Interviewer: Which surface does this minibinder cover on its target, an Apea-like HEPN domain-containing protein from Pseudomonadota?

The target sequence is: MVTFSNFRTLDPETADLAHELVENAGRQRSSFMSFISLWMGFNGWMESVTGADHDAAMITAIAENRRATDAYERLMHDDDFQRRVLAFSQLWPVLNVRDVRQKLGRDAFWAQERDELFDRCRREGVKMQPLGWTQGDVPTWPQLLRVIYCVRCNLFHGAKSPQHGRDRDLVRRSDRILRLFIERSGCFEWTD

The starting binder is: MSDKIEINRRFVKSIARNMEEFLEIIDFSDLDEDDKKDILEFLKKIFKRLKKASKKEEKKEEEE

The predicted pose of the binder on its target:
Amino acid sequence: MVTFSNFRTLDPETADLAHELVENAGRQRSSFMSFISLWMGFNGWMESVTGADHDAAMITAIAENRRATDAYERLMHDDDFQRRVLAFSQLWPVLNVRDVRQKLGRDAFWAQERDELFDRCRREGVKMQPLGWTQGDVPTWPQLLRVIYCVRCNLFHGAKSPQHGRDRDLVRRSDRILRLFIERSGCFEWTD
Amino acid sequence: MSDKIEINRRFVKSIARNMEEFLEIIDFSDLDEDDKKDILEFLKKIFKRLKKASKKEEKKEEEE
């Protein structure tokens, strides 16, 4: 059960920390530093409003939440937000790096070209987000949120891999889109 | 009041957990040393604020 008012009951000093984390993200030169700060603020908000025990449960609760979905859909009427989400989706699906390493080995990202790696991942049942993604579809809120979470889980993967530029692009886009969602939806201010 | 204390505790715990995970990831990252230093100094600042928040919650709990 999601209770948005829970976040509004934080002590002033604790609430200030959440807002500072989001504001600090906007001041960072590095997308990694920005996304780390942003994610901590957002994850704290999700923990407060969901009461879930772990990240996956928090993500599911927010992905399935009607108000969060409605806020996303409203933002998708804005041309700039829509363009950013659609451009981000051109990089989908995103492989779960830990699962690639567990199922295909630590050297899998260097062993073959991306298309062949993707085919191996599908055959071996490697986790990826979104599930069943079709290029050209309009991303849904659950798809977007789960991809951003996957990017968070994949953080700090190697600069020397053939996927380095793509991984940096995924972080940069996740950071910008999530920040716009938090700021424009006003989700930290929601009440029940 | 106990619900408010629990909500504050959950938030603080969430930040601490994420920070511990990021510290582990940073050690194995490809970031240059100056960027690692900047991130670590930022996280240290956040940690001090989390400790202050935790002590306030302990005092409120004892008073209740």
């Amino acid at each position: 059960m999601v209770t948005f008012s829970n976040f509004r009951t934080l002590d002033p000093e604790t609430a200030d920390l959440a807002h500072e984390l989001v504001e600090n993200a906007g001041r960072q030169r590095s997308s990694f530093m920005s996304f780390i700060s942003l994610w901590m603020g957002f994850n704290g908000w999700m923990e407060s409003v969901t009461g879930a025990d772990h990240d996956a449960a928090m993500i599911t609760a927010i992905a399935e939440n009607r108000r969060a979905t409605d806020a996303y859909e409203r933002l998708m009427h804005d041309d700039d937000f829509q363009r950013r989400v659609l451009a981000f989706s051109q990089l989908w699906p995103v492989l779960n790096v830990r699962d690639v390493r567990q199922k295909l080995g630590r050297d899998a990202f260097w062993a073959q070209e991306r298309d062949e790696l993707f085919d191996r991942c599908r055959r071996e049942g490697v986790k990826m987000q979104p599930l069943g993604w079709t290029q050209g579809d309009v991303p849904t809120w659950p798809q977007l949120l789960r991809v951003i979470y996957c990017v968070r889980c994949n953080l700090f993967h190697g600069a020397k891999s053939p996927q380095h530029g793509r991984d940096r692009d995924l972080v940069r886009r996740s950071d910008r889109i999530l920040r716009l969602f938090i700021e424009r939806s006003g989700c930290f201010e929601w009440t029940d | 009041m106990s619900d408010k204390i629990e909500i504050n505790r959950r938030f603080v715990k969430s930040i601490a957990r994420n920070m511990e995970e990021f510290l582990e990831i940073i050690d194995f990252s490809d970031l240059d040393e100056d960027d690692k230093k900047d991130i670590l100094e930022f996280l240290k600042k956040i940690f001090k604020r989390l400790k202050k928040a935790s002590k306030k919650e302990e005092k409120k709990e004892e008073e209740e």

Designer: Its two helices lie across a mostly helical face. Target M33, I36, M40 and F156 offer hydrophobic surface, while D11, E13, E20 and E47 supply negative charge. Nothing here is measured: the structures and all effects on binding come from a model.

Interviewer: What does A53->I do, in the binder's second helix?

Designer: Computed binding goes up, making this the best design so far. Alanine only grazes target T14, whereas isoleucine rests against both E13 and T14. The larger hydrophobic side chain probably fills space that alanine leaves empty.

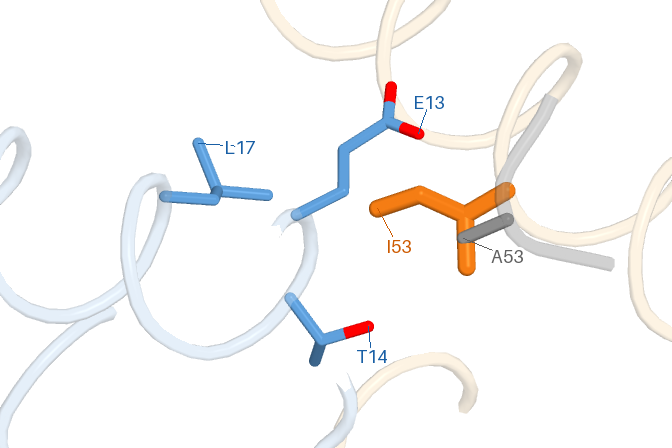
A53->I beside target E13, T14 and L17, with the old side chain gray, the new one orange and target residues blue. Throughout, dashed lines are the polar contacts of just the one model drawn; some don't hold up in repeat predictions, and the text doesn't count them.

Interviewer: On that background, what about M19->F in the first helix with D38->S in the second?

Designer: This mutant is less likely to bind, by the model, and is dropped. Position 19 just brushes target M40 either way, while serine gives up the aspartate's salt bridge to target R29. That loss is a plausible cause, though neither mutation appears alone.

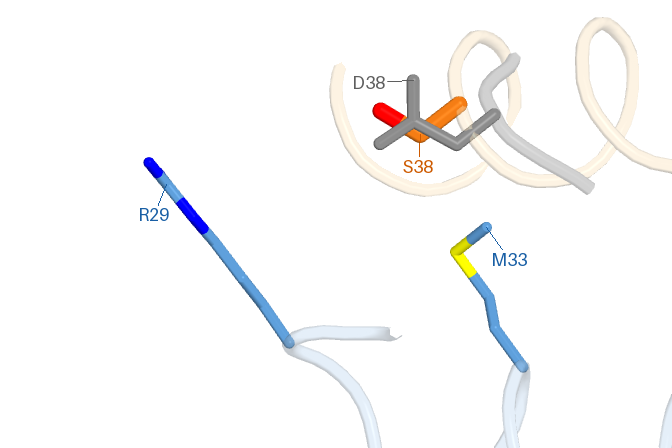
D38->S near target R29 and M33.

Interviewer: And I25->V in the first helix with K52->P in the second?

Designer: Computed binding holds about level, so neither is kept. Valine retains the contact with target F156 and adds H157. The lysine hardly reaches target E13, and proline has no lasting contact. Proline often disrupts helices, but the pair shows no net cost.

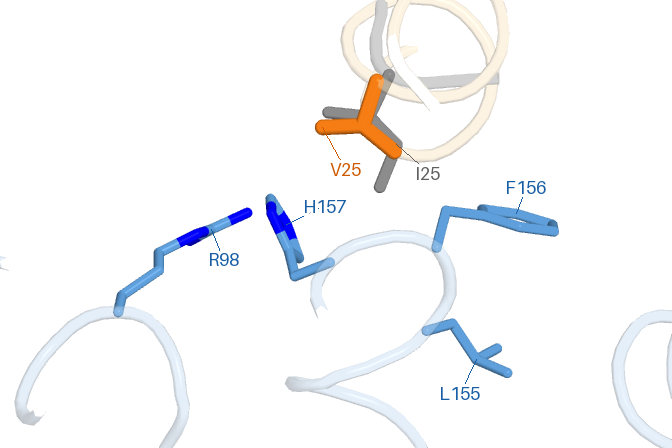
I25->V with target L155, F156 and H157.

Interviewer: What happens with S14->T in the first helix and E57->L in the second?

Designer: The mutant is expected to be a stronger binder, and both mutations join A53->I in the best design so far. Threonine trades serine's hydrogen bond to target N43 for packing, and stays against E47. Leucine removes a negative charge near target D11, which it scarcely contacts. Better packing, less repulsion or both could be responsible.

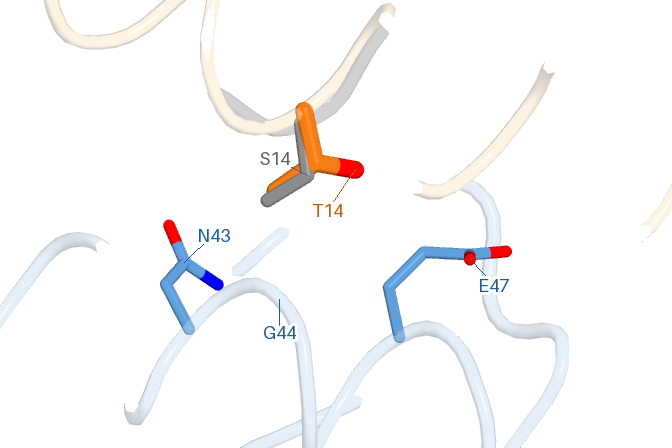
S14->T beside target N43, G44 and E47.

Interviewer: How about I53->K with K56->R, a helical turn apart?

Designer: Computed binding goes down, and both are discarded. In the best design so far, I53 lies against target E13 and L17. Lysine forms salt bridges with D11 and E13 but leaves L17, while arginine preserves position 56's bridge to E13. The added charge pairs may not repay the lost hydrophobic contact, though the arginine could also matter.

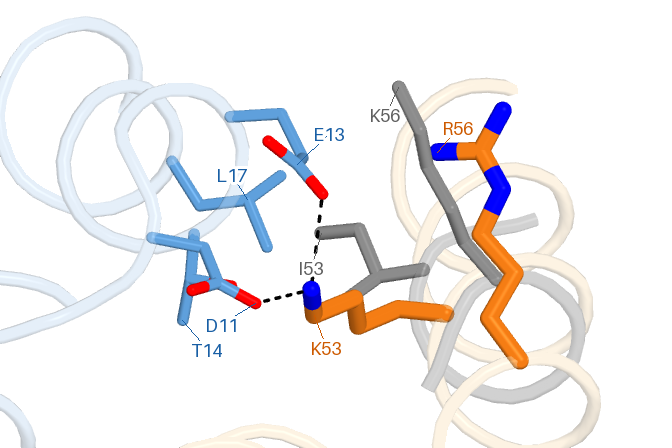
I53->K and K56->R with target D11, E13, T14 and L17.

Interviewer: What about I53->S by itself?

Designer: A weaker binder is expected, so isoleucine stays. Serine loses the packing on target E13 and L17 and only skims T14. It seems too small and polar to cover this patch.

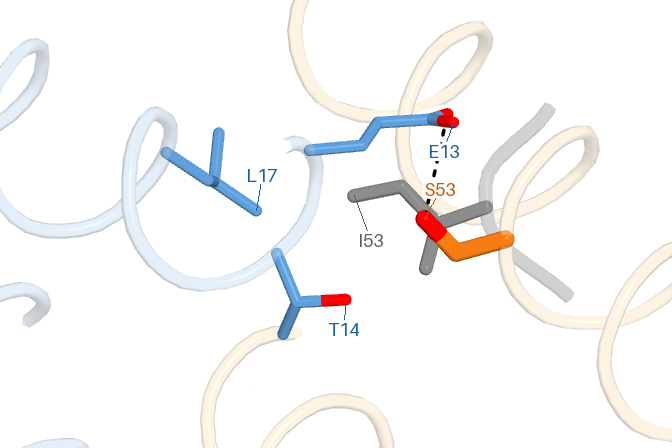
I53->S near target E13, T14 and L17.

Interviewer: What does V12->L do in the first helix?

Designer: By the model, it is about as likely to bind, and is set aside. Valine has no consistent partner, and leucine only just reaches target T14 and L17, apparently too lightly to matter.

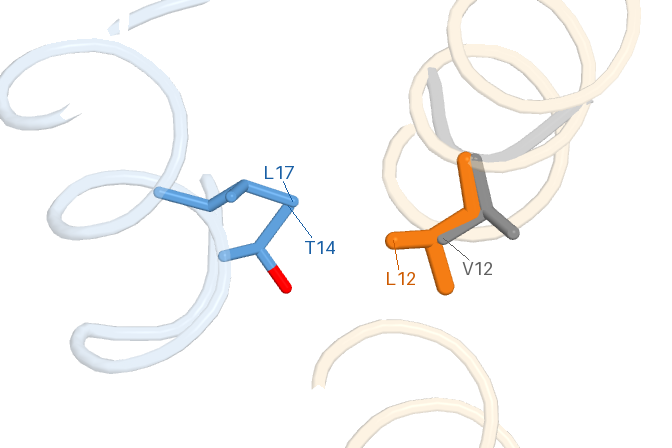
V12->L near target T14 and L17.

Interviewer: And L50->K with K60->V, both in the second helix?

Designer: Computed binding falls, so neither carries forward. Leucine's packing on target L17 disappears, as does K60's salt bridge to target D11, and neither replacement finds a stable partner. Either loss could account for the result.

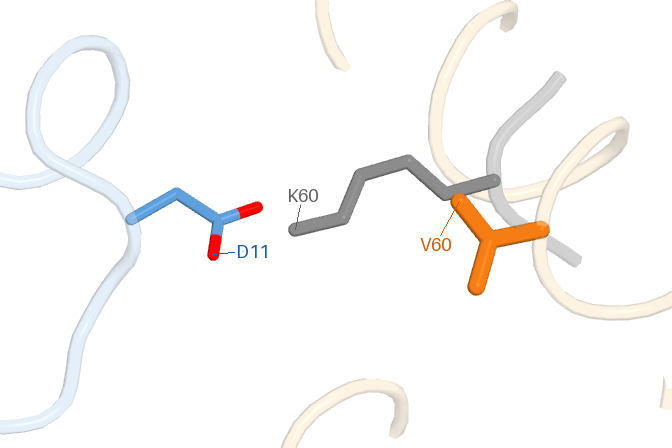
K60->V near target D11.

Interviewer: What about D30->V, in the loop joining the binder's helices?

Designer: There is little change in computed binding, and aspartate remains. It lies against target A159 and K160, while valine meets K160 and H164. The negative charge seems dispensable here.

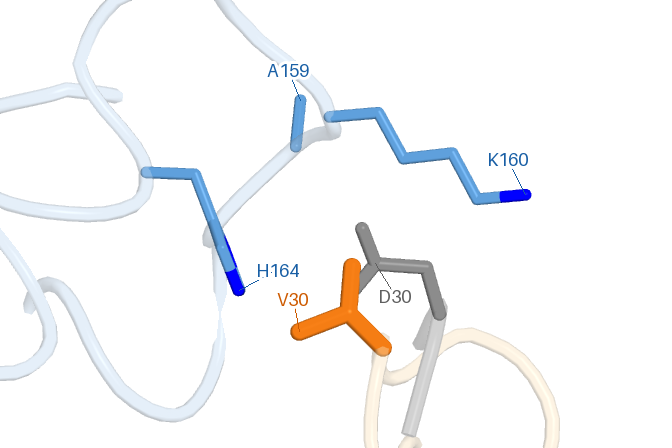
D30->V with target A159, K160 and H164.

Interviewer: How does I53->E fare?

Designer: It is less likely to bind, by the model, and is passed over. Glutamate still lies against target E13 but loses L17. It also brings negative charge to an acidic neighborhood, which may add to the cost.

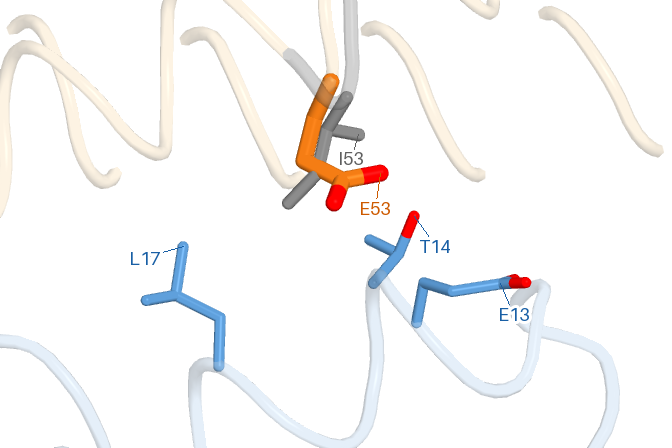
I53->E beside target E13, T14 and L17.

Interviewer: And N8->K in the first helix together with I53->H?

Designer: Computed binding goes down sharply, and both are dropped. N8 packs on target L10 and hydrogen-bonds to T14 and the backbone of D11. Lysine keeps the T14 bond and makes a salt bridge to D11, but loses L10 and the backbone bond. Histidine keeps target E13 and hydrogen-bonds to T14, yet leaves L17. Both sites may suffer, and their shares can't be separated.

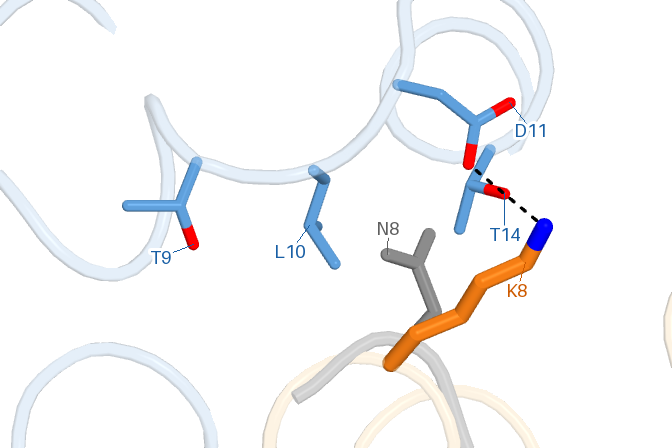
N8->K with target L10, D11 and T14.

Interviewer: What does D30->N do in the loop?

Designer: It is expected to bind about as strongly, so it isn't adopted. Asparagine retains target A159 and K160, adding hydrogen bonds to H164 and the A159 backbone. Such bonds may gain little where water competes for them.

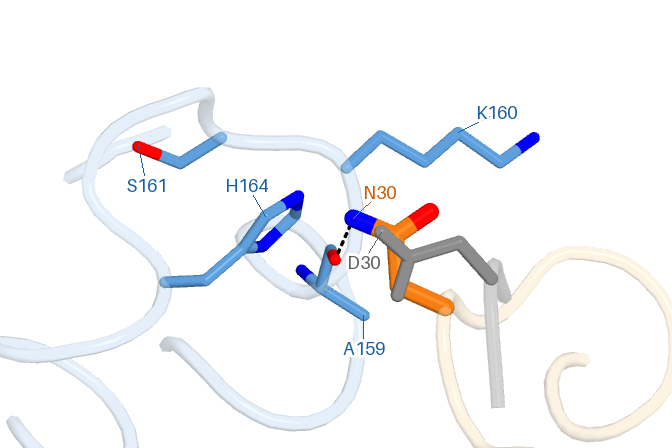
D30->N with target A159, K160 and H164.

Interviewer: And D30->W?

Designer: Computed binding is essentially unchanged, and aspartate stays. Tryptophan swaps target A159 and K160 for F32, G158, D167 and R168. With such different side chains faring alike, this loop position looks permissive.

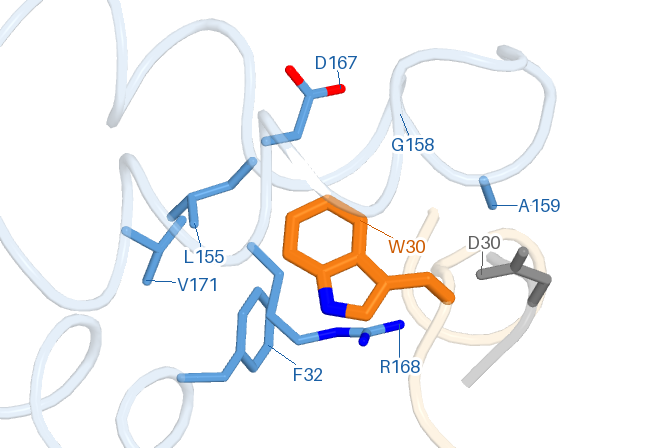
D30->W among target F32, G158, D167 and R168.

Interviewer: What about F42->H in the second helix?

Designer: The model finds it about as likely to bind, and phenylalanine is retained. That ring rests on target M33, S37 and M40. Histidine keeps M33 and hydrogen-bonds to S37, perhaps offsetting the loss of M40.

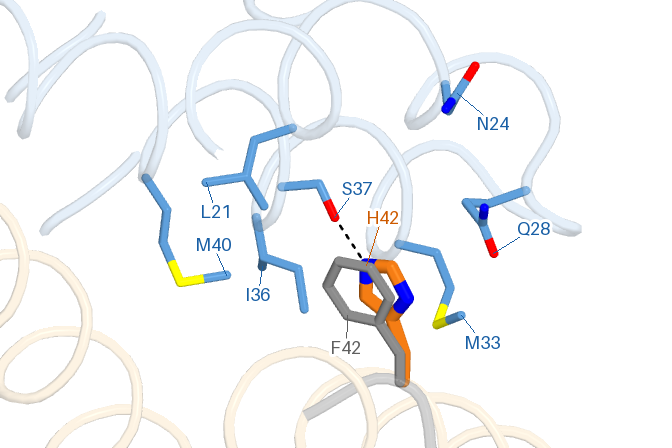
F42->H with target M33, S37 and M40.

Interviewer: What happens with I53->N?

Designer: The mutant is expected to be a weaker binder and isn't kept. Asparagine is close to isoleucine in size, yet makes only glancing contact with target E13, T14 and L17. This suggests that hydrophobic character matters along with bulk.

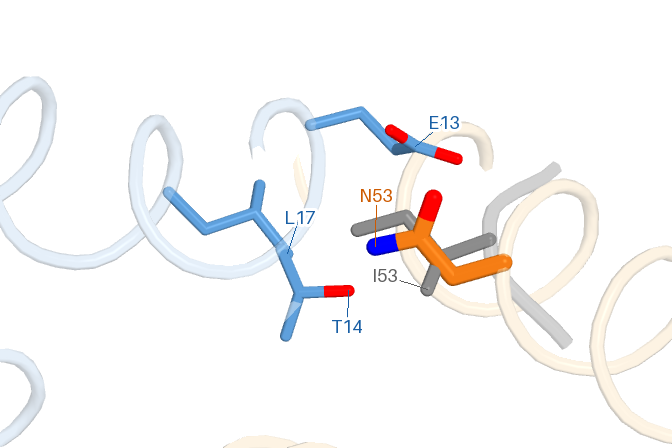
I53->N near target E13, T14 and L17.

Interviewer: And I7->K, early in the first helix?

Designer: Computed binding stays about the same, leaving the best design so far as it is. Isoleucine only brushes target N6, T9 and L10, and lysine hydrogen-bonds to N6. The position seems peripheral enough to accept either.

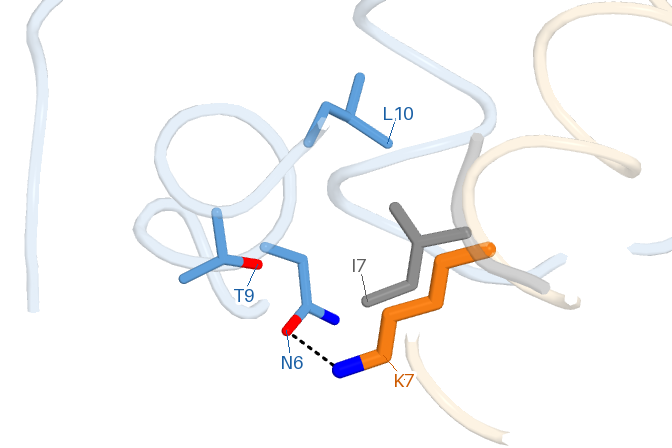
I7->K near target N6, T9 and L10.

Interviewer: What about F11->K in the first helix with R49->M in the second?

Designer: It is far less likely to bind, by the model, so both are discarded. F11 nestles against target L10, T14, A18 and G44, where lysine gets little purchase. Binder N8 also loses its hydrogen bonds to the target. Methionine exchanges R49's salt bridge to target E20 for packing on L17 and E20. Losing the ring from a largely nonpolar site is the likelier cause, but the pairing leaves that unproven.

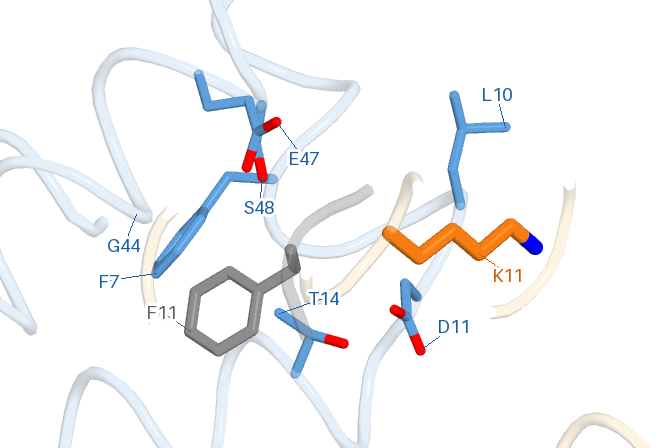
F11->K with target L10, D11, T14, G44 and E47.

Interviewer: And K4->R with N8->S, both in the first helix?

Designer: Computed binding barely moves, and neither is adopted. Arginine packs on target D11 in place of lysine's salt bridge. Serine loses target L10 and the hydrogen bond to T14, but packs on T14 and keeps the bond to the D11 backbone. That bond may be the more useful part of N8's role.

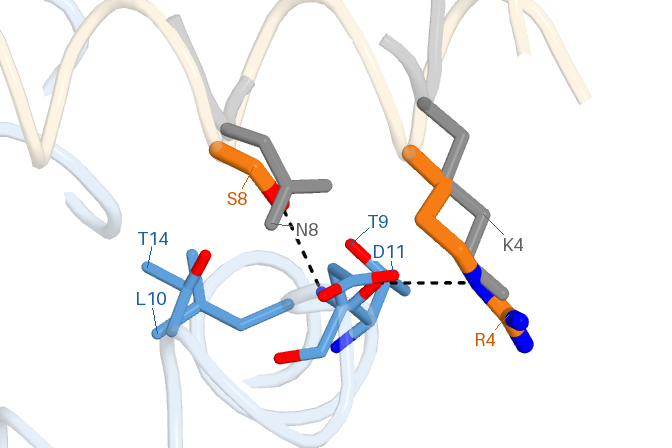
N8->S and K4->R with target L10, D11 and T14.

Interviewer: Which design is best overall?

Designer: The one carrying S14->T, A53->I and E57->L. It is expected to be a much stronger binder than the start, and its interface is predicted with confidence.

Its sequence is: MSDKIEINRRFVKTIARNMEEFLEIIDFSDLDEDDKKDILEFLKKIFKRLKKISKKLEKKEEEE

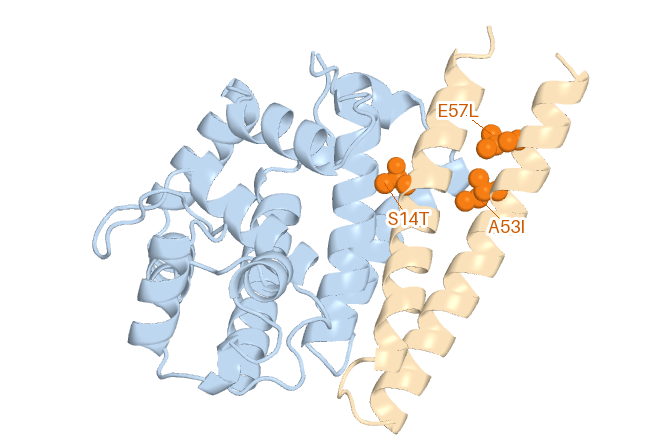
The final complex, with the target pale blue, the binder pale orange and side chains that differ from the start as orange spheres.

Interviewer: So what does this target want from a binder?

Designer: The predictions most clearly favor a bulky hydrophobic side chain at binder position 53, against target E13 and L17. Isoleucine does better than alanine and every polar or charged replacement tried. Mutants with paired changes also argue for keeping the F11 ring near target L10 and A18, L50 on target L17, and binder D38 and K60 opposite target R29 and D11. Threonine at 14 and leucine at 57 are favored as a pair.

In the modelled interface, binder N8 and N18 supply hydrogen bonds, while F22, I25 and L31 cover target F156, though N18, F22 and L31 are never varied. Binder positions 7, 12, 30 and 42 tolerate the changes tried. The predictions discourage giving up hydrophobic packing for charge or hydrogen bonds at position 53, and probably at 11, even with acidic target residues close by.